The target is a STAS/SEC14 domain-containing protein from Acidobacteriota. Its site combines a helical surface, where leucines lie among charged residues, with a glycine- and serine-rich loop at the N-terminus.

Target sequence: MTAGGSSSGKSLDDRLHFIKHKGHAVYLIDFSHCTAKEMLLLLDLVRADVARHAPGSVLTLADFTGAHVDKAVATKIKQVLTLDRPYVKRSAWVGTEGLPHVFYENFKSFSQRDFPTFKTREEAMDWLAAE

The binder is a 118-residue nanobody, starting as: EVQLLESGGGEVQPGGSLRLSCAASGFTLSNYNIHWYRQAPGKQREWVSTIMDDGDWYYAESVKGRFTISRDNAKNTLYLQMSSLRAEDTAVYYCARLRDIYFGFSVWGQGTLVTVKP

Co-folded model of the target and the binder:
């Protein structure tokens, strides 16, 4: 028996890829509608993907729409944000309406990173590409 | 010393099967999420499958229904049973334990080559 898939019906490997936007490569991290276990897996994979790039070179867009962020996921997010810090140039987040503000602030303080939030992926990608 | 060692690669005809092994030493596999990746010539490394520390598993869409990941805790060994192999499955296959903030570095095996004849 093979297990797989996400609660949203998307393949897990479609969730992590680069998008070309206005001449820039933006790394999409699509957590939308993920279960906690799917998020734990994706966070491992994000770490592996980001570490392949030159320091300070990666633009990331993370989409948390409908994502299940429990205590274990929040802990893993903090670890991955910290480990990714040397490689990431800028990060933008969308879909954060369901994320408690205290979690968001803890992610920023623990990782010593900023992740401005936007209403749409297009707005986030425009901001990532502007600098 | 912490190591992962892949084996079981080889040449196979389309539609054929192979079983890859990943033997771990210096740590207990079942305490970690362990991943299979592959890298075809001239292509970026791609995720294939994961077994989680709690025993759950996941597959990339391209291999779902054809590959099966499993773990033998007594042998401290991870397996990837590959069936219905296609030319696009030709790659060097790696197993990996990825670093976290507490353990300092990722552990990758040396890789094992799978060639599916066109």
């Amino acid at each position: 028996m093979t297990a797989g898939g996400s609660s949203s019906g998307k393949s897990l490997d479609d969730r992590l890829h680069f998008i070309k936007h206005k001449g820039h490569a933006v790394y999409l991290i699509d957590f939308s509608h993920c279960t906690a276990k799917e998020m734990l897996l994706l966070l491992d994979l994000v770490r592996a993907d980001v570490a392949r790039h030159a320091p300070g070179s990666v633009l990331t867009l993370a989409d948390f729409t409908g994502a299940h962020v429990d205590k274990a996921v929040a802990t893993k997010i903090k670890q991955v944000l910290t480990l990714d810090r040397p490689y990431v140039k800028r990060s933008a987040w969308v879909g954060t309406e369901g994320l408690p503000h205290v979690f968001y602030e803890n992610f920023k303080s623990f990782s010593q990173r900023d992740f401005p939030t936007f209403k749409t992926r297009e707005e986030a990608m425009d901001w990532l590409a502007a600098e | 010393e912490v190591q992962l060692l892949e084996s079981g690669g080889g040449e196979v005809q389309p539609g054929g099967s192979l079983r890859l092994s990943c033997a771990a030493s210096g740590f207990t596999l079942s305490n970690y999420n362990i991943h299979w990746y592959r890298q075809a010539p001239g292509k970026q490394r791609e995720w294939v499958s994961t077994i989680m520390d709690d025993g759950d598993w996941y597959y990339a869409e391209s291999v779902k229904g054809r590959f099966t990941i499993s773990r033998d805790n007594a042998k401290n060994t991870l397996y990837l049973q590959m069936s219905s192999l296609r030319a696009e499955d030709t790659a060097v296959y790696y197993c990996a334990r990825l670093r976290d903030i507490y353990f300092g570095f990722s552990v990758w095996g040396q890789g094992t080559l799978v060639t599916v004849k066109p």

Every structure and change in binding described here comes from computation, and none has been measured. Residues are numbered sequentially along each chain, without an antibody numbering scheme. Each variant is built from the best design so far, the incumbent, and compared with it.

Binder Y58, in CDR2, rests against target L12 and L41. Would Y58→E likely compromise the binder's hold? Yes, severely, by prediction. The variant cannot be placed reliably on the target, perhaps because a carboxylate is a poor substitute for an aromatic ring beside leucines.

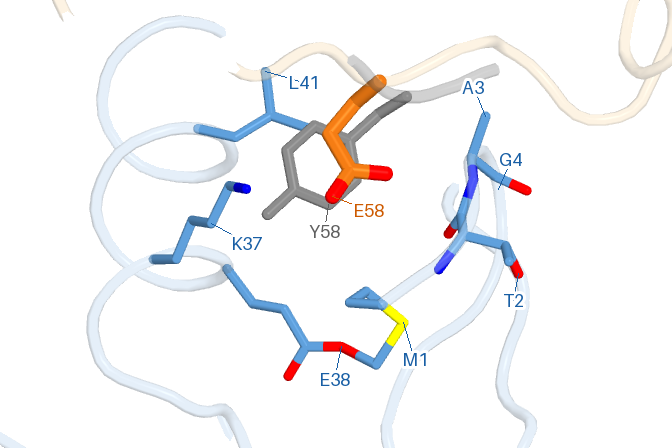
Y58→E is shown with target K37, E38 and L41, the old side chain in gray, the new in orange and target residues in blue. These views use one predicted model apiece and draw its polar contacts as dashes; the text counts only contacts that most of the models share.

In CDR1, binder H35 lies against target D44 and hydrogen-bonds to it. Does the H35→W variant outperform the incumbent? No, it is predicted to underperform badly. No dependable binding arrangement emerges, and tryptophan may simply be too large for this space.

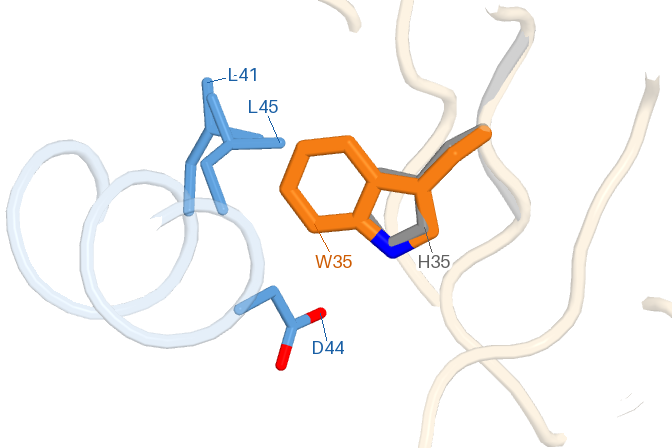
H35→W is laid onto the earlier design's pose, with target L41, D44 and L45.

Binder R99, in CDR3, sits near target R47. Does R99→G represent an improvement in binding? Yes, a predicted improvement, and it becomes the incumbent. The glycine backbone hydrogen-bonds to R47, and removing one of two neighboring positive charges probably relieves repulsion.

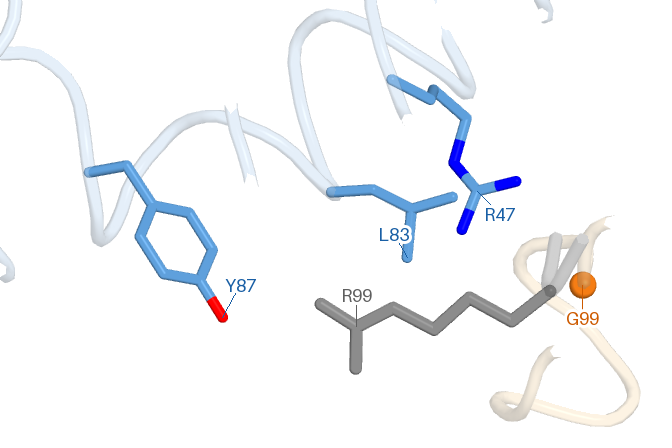
R99→G appears with target R47, L83 and Y87.

Binder G99 now meets target R47 through its backbone. What does G99→Y do to the strength of the complex? It strengthens the modelled complex and is carried forward. The tyrosine leans on target K76 and Q79 and hydrogen-bonds to Q79, while binder I101 leaves target T82. The benefit could come from those new contacts or from replacing a very flexible residue.

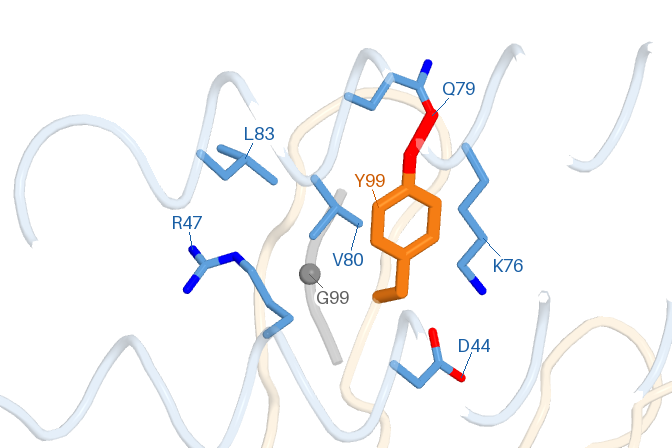
G99→Y is shown with target R47, K76, Q79 and L83.

Binder G104, in CDR3, only grazes target R47 and L83. What happens to affinity when G104→P is introduced? Predicted affinity falls sharply. Proline makes no lasting target contact, and binder Y99 loses touch with target K76. The loop may need a backbone shape that glycine allows and proline forbids.

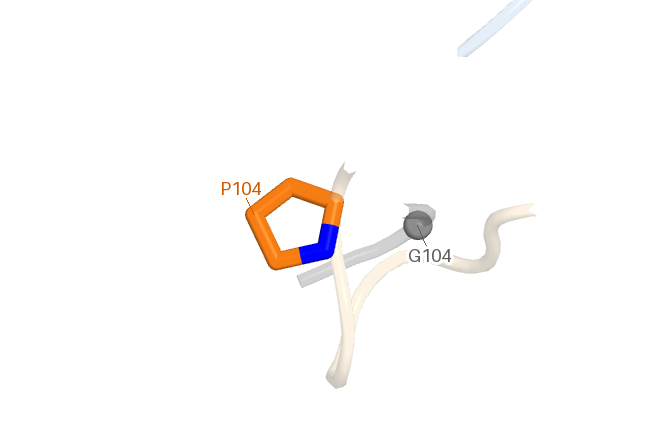
G104→P is shown with the old binder laid onto the new pose and no target residue close enough to draw.

In CDR2, binder D56 sits against target K37 in a salt bridge. Would D56→Q likely loosen the binder's hold? Yes, the computed hold is far weaker. Glutamine only brushes K37. Neighboring residues gain contacts with target S6 and K10, but binder W47 loses target L12 and binder Y99 loses its hydrogen bond to Q79. A negative charge facing K37 seems important.

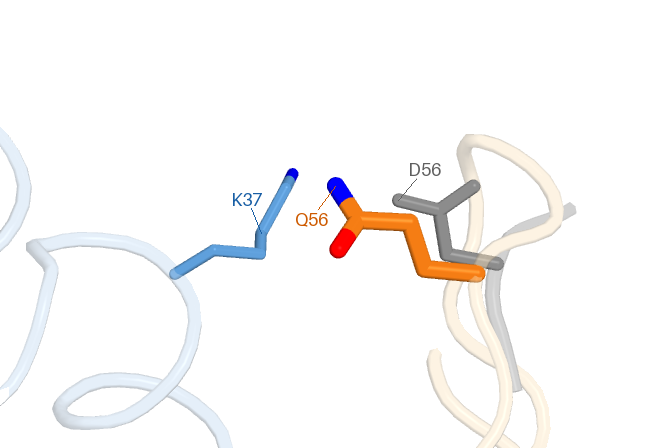
D56→Q appears beside target K37.

Binder N33, in CDR1, hydrogen-bonds to target D44. Does the N33→D variant outperform the incumbent? No, it is expected to bind far worse. Two carboxylates now lie close together and probably repel. The binder shifts, gaining contacts with the target's N-terminal loop while its M52 comes away from target L41.

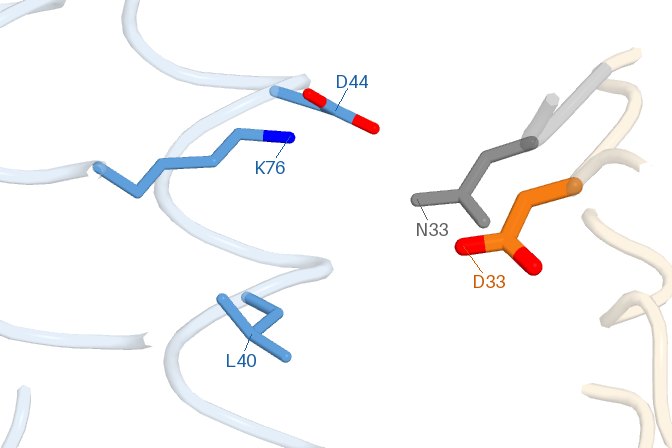
N33→D is shown with target L40, D44 and K76.

In the incumbent, binder Y58 lies against target E38 and L41. Does Y58→Q represent an improvement in binding? No, a large predicted regression, with no trustworthy placement on the target. Since neutral glutamine fares poorly too, loss of the ring is a likelier explanation at this position than charge alone.

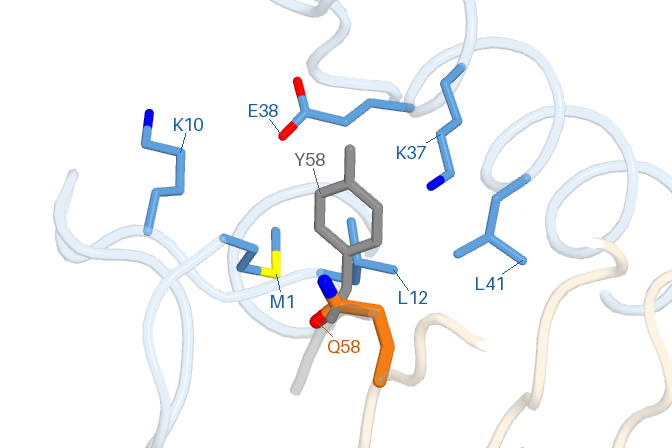
Y58→Q appears with target K10, L12, E38 and L41.

Binder T50, in CDR2, nestles against target L41. What does T50→D do to the strength of the complex? It greatly weakens the modelled complex and leaves its geometry uncertain. Pressing a charge against leucine is probably costly.

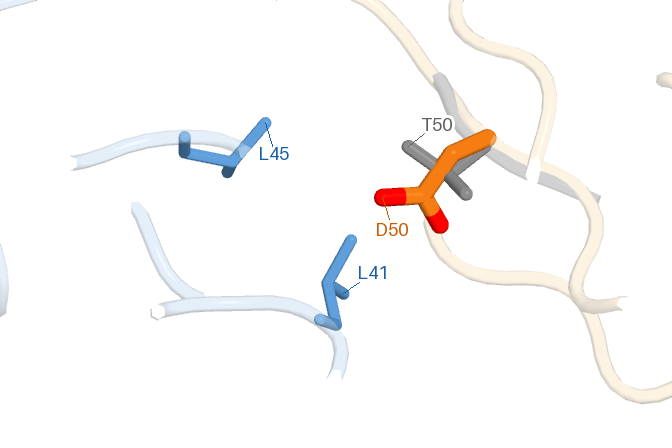
T50→D is laid onto the earlier design's pose, with target L41 and L45.

With binder T50 still touching target L41, what happens to affinity when T50→M is introduced? Computed affinity falls steeply, again without a reliable arrangement. Methionine is hydrophobic, so its trouble may be length or the loss of threonine's compact, branched shape.

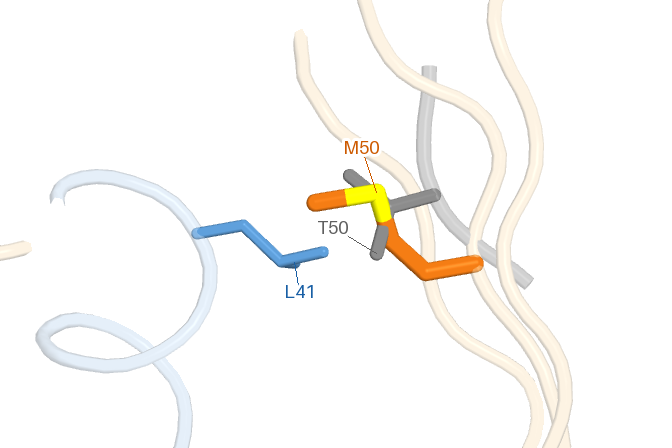
T50→M is shown beside target L41.

Neither binder I34, in CDR1, nor S106, in CDR3, touches the target consistently. Would I34→M together with S106→D likely compromise the hold? Unlikely; the hold is predicted to tighten, and both replacements join the incumbent. D106 forms a salt bridge with target R47, while M34 makes no lasting contact. Binder M52 gains target K37, and binder W57 meets target G9 and pairs its backbone with that of K10. Meanwhile, binder N33 and H35 lose their hydrogen bonds to target D44. The salt bridge is a plausible contributor, but this variant cannot separate the two replacements.

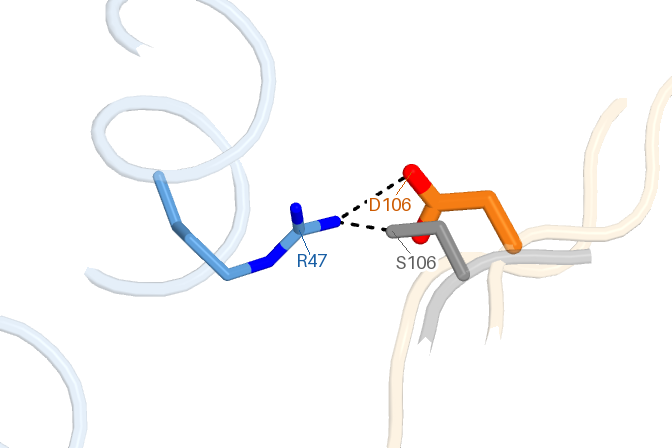
S106→D appears with target R47.

Binder F103, in CDR3, has no stable contact with the target. Does the F103→D variant outperform the incumbent? No, they are predicted to perform alike, so F103 stays. Aspartate finds no steady partner either, which may be why such different chemistry is tolerated.

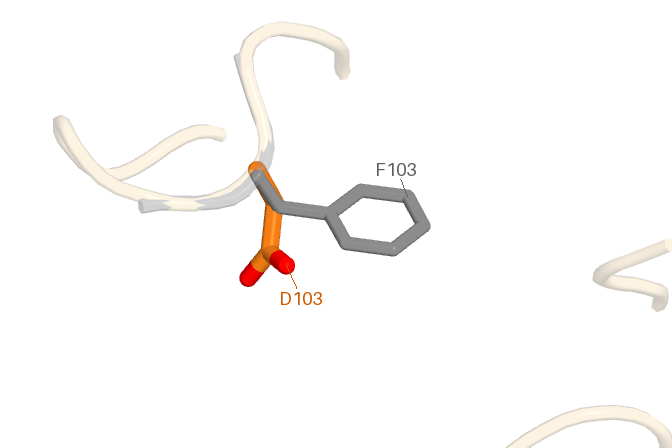
F103→D is shown with no target residue near enough to draw.

Binder Y99 now rests on target R47 and L83. Does Y99→A represent an improvement? No; predicted binding is about the same, and Y99 is retained. Alanine only skims target D44 and R47. The ring appears dispensable in this background, suggesting that its earlier advantage over glycine came partly from a less flexible backbone.

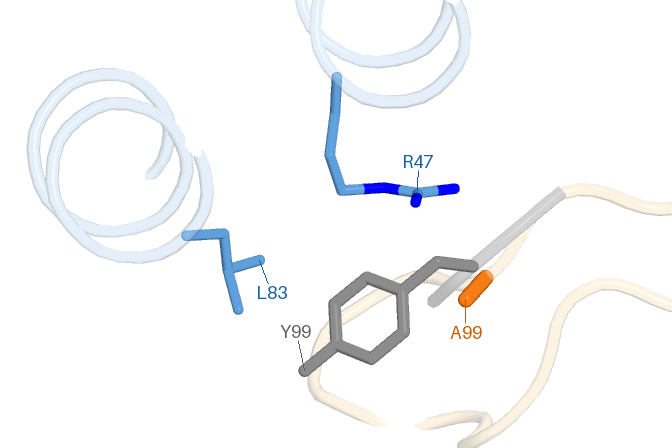
Y99→A appears with target R47 and L83.

Binder T50 remains against target L41 in this incumbent. What does T50→L do to the strength of the complex? It is predicted to weaken it greatly. Leucine still touches L41, but contacts along the target's loop rearrange: binder W57 loses its backbone bond to K10, binder Y59 trades K10 and S11 for S6 and S7, and binder K64 hydrogen-bonds to the backbone of G9. As with methionine, extra bulk may spoil the fit.

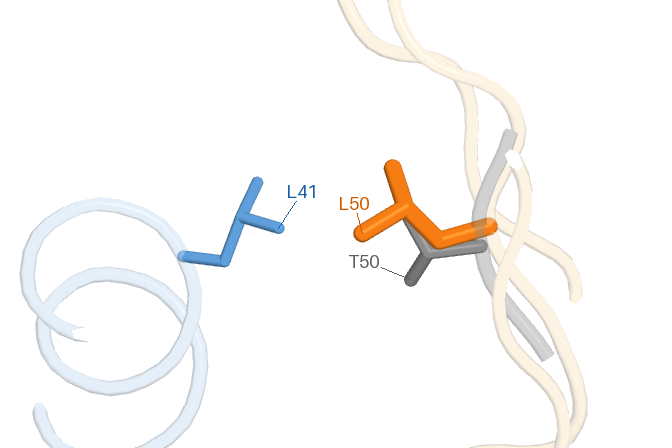
T50→L is shown with target L41.

Binder D106 forms a salt bridge with target R47. What happens to affinity when D106→G is introduced? Expected affinity drops a long way, so D106 stays. Glycine has no steady target contact, and the binder shifts. Its N33 and H35 regain target D44, while its W57 and Y58 lose contacts around target G9 and K10. Because M34 is still present, this supports a contribution from the aspartate, although glycine's flexibility may add to the loss.

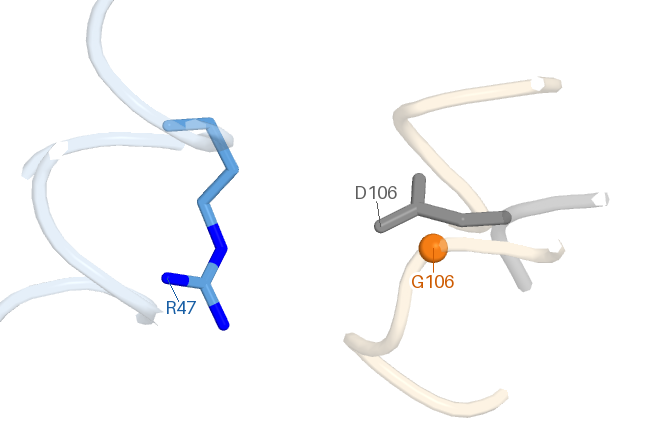
D106→G appears beside target R47.

The best design overall carries I34→M, R99→Y and S106→D. It is predicted to bind far better than the start, and its interface is modelled with confidence.

Final sequence: EVQLLESGGGEVQPGGSLRLSCAASGFTLSNYNMHWYRQAPGKQREWVSTIMDDGDWYYAESVKGRFTISRDNAKNTLYLQMSSLRAEDTAVYYCARLYDIYFGFDVWGQGTLVTVKP

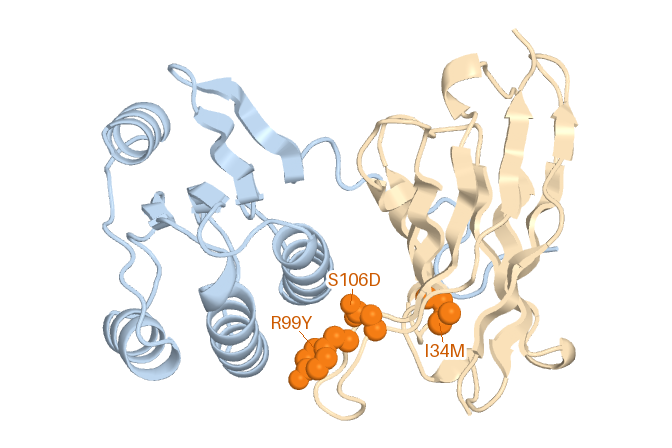
The whole final complex shows the target in pale blue and the binder in pale orange, with side chains that differ from the start as orange spheres.

The predictions favor a binder that covers the target's leucines and answers its positive charges. Binder W47, T50, M52 and Y58 cover the patch formed by target L12, L41 and L45, with an aromatic ring preferred at 58 and compact threonine at 50. Acidic side chains at binder 54 and 56 pair with target K37, and another at 106 pairs with target R47. The backbones of binder W57 and Y59 hydrogen-bond to the target's N-terminal loop.

Binder position 99 accepts tyrosine or alanine, and 103 accepts phenylalanine or aspartate. The predictions argue against arginine at 99 near target R47, aspartate at 33 near target D44, and removing the charge at 56 or 106. They also disfavor tryptophan at 35, larger or acidic residues at 50, glutamate or glutamine at 58, and proline at 104.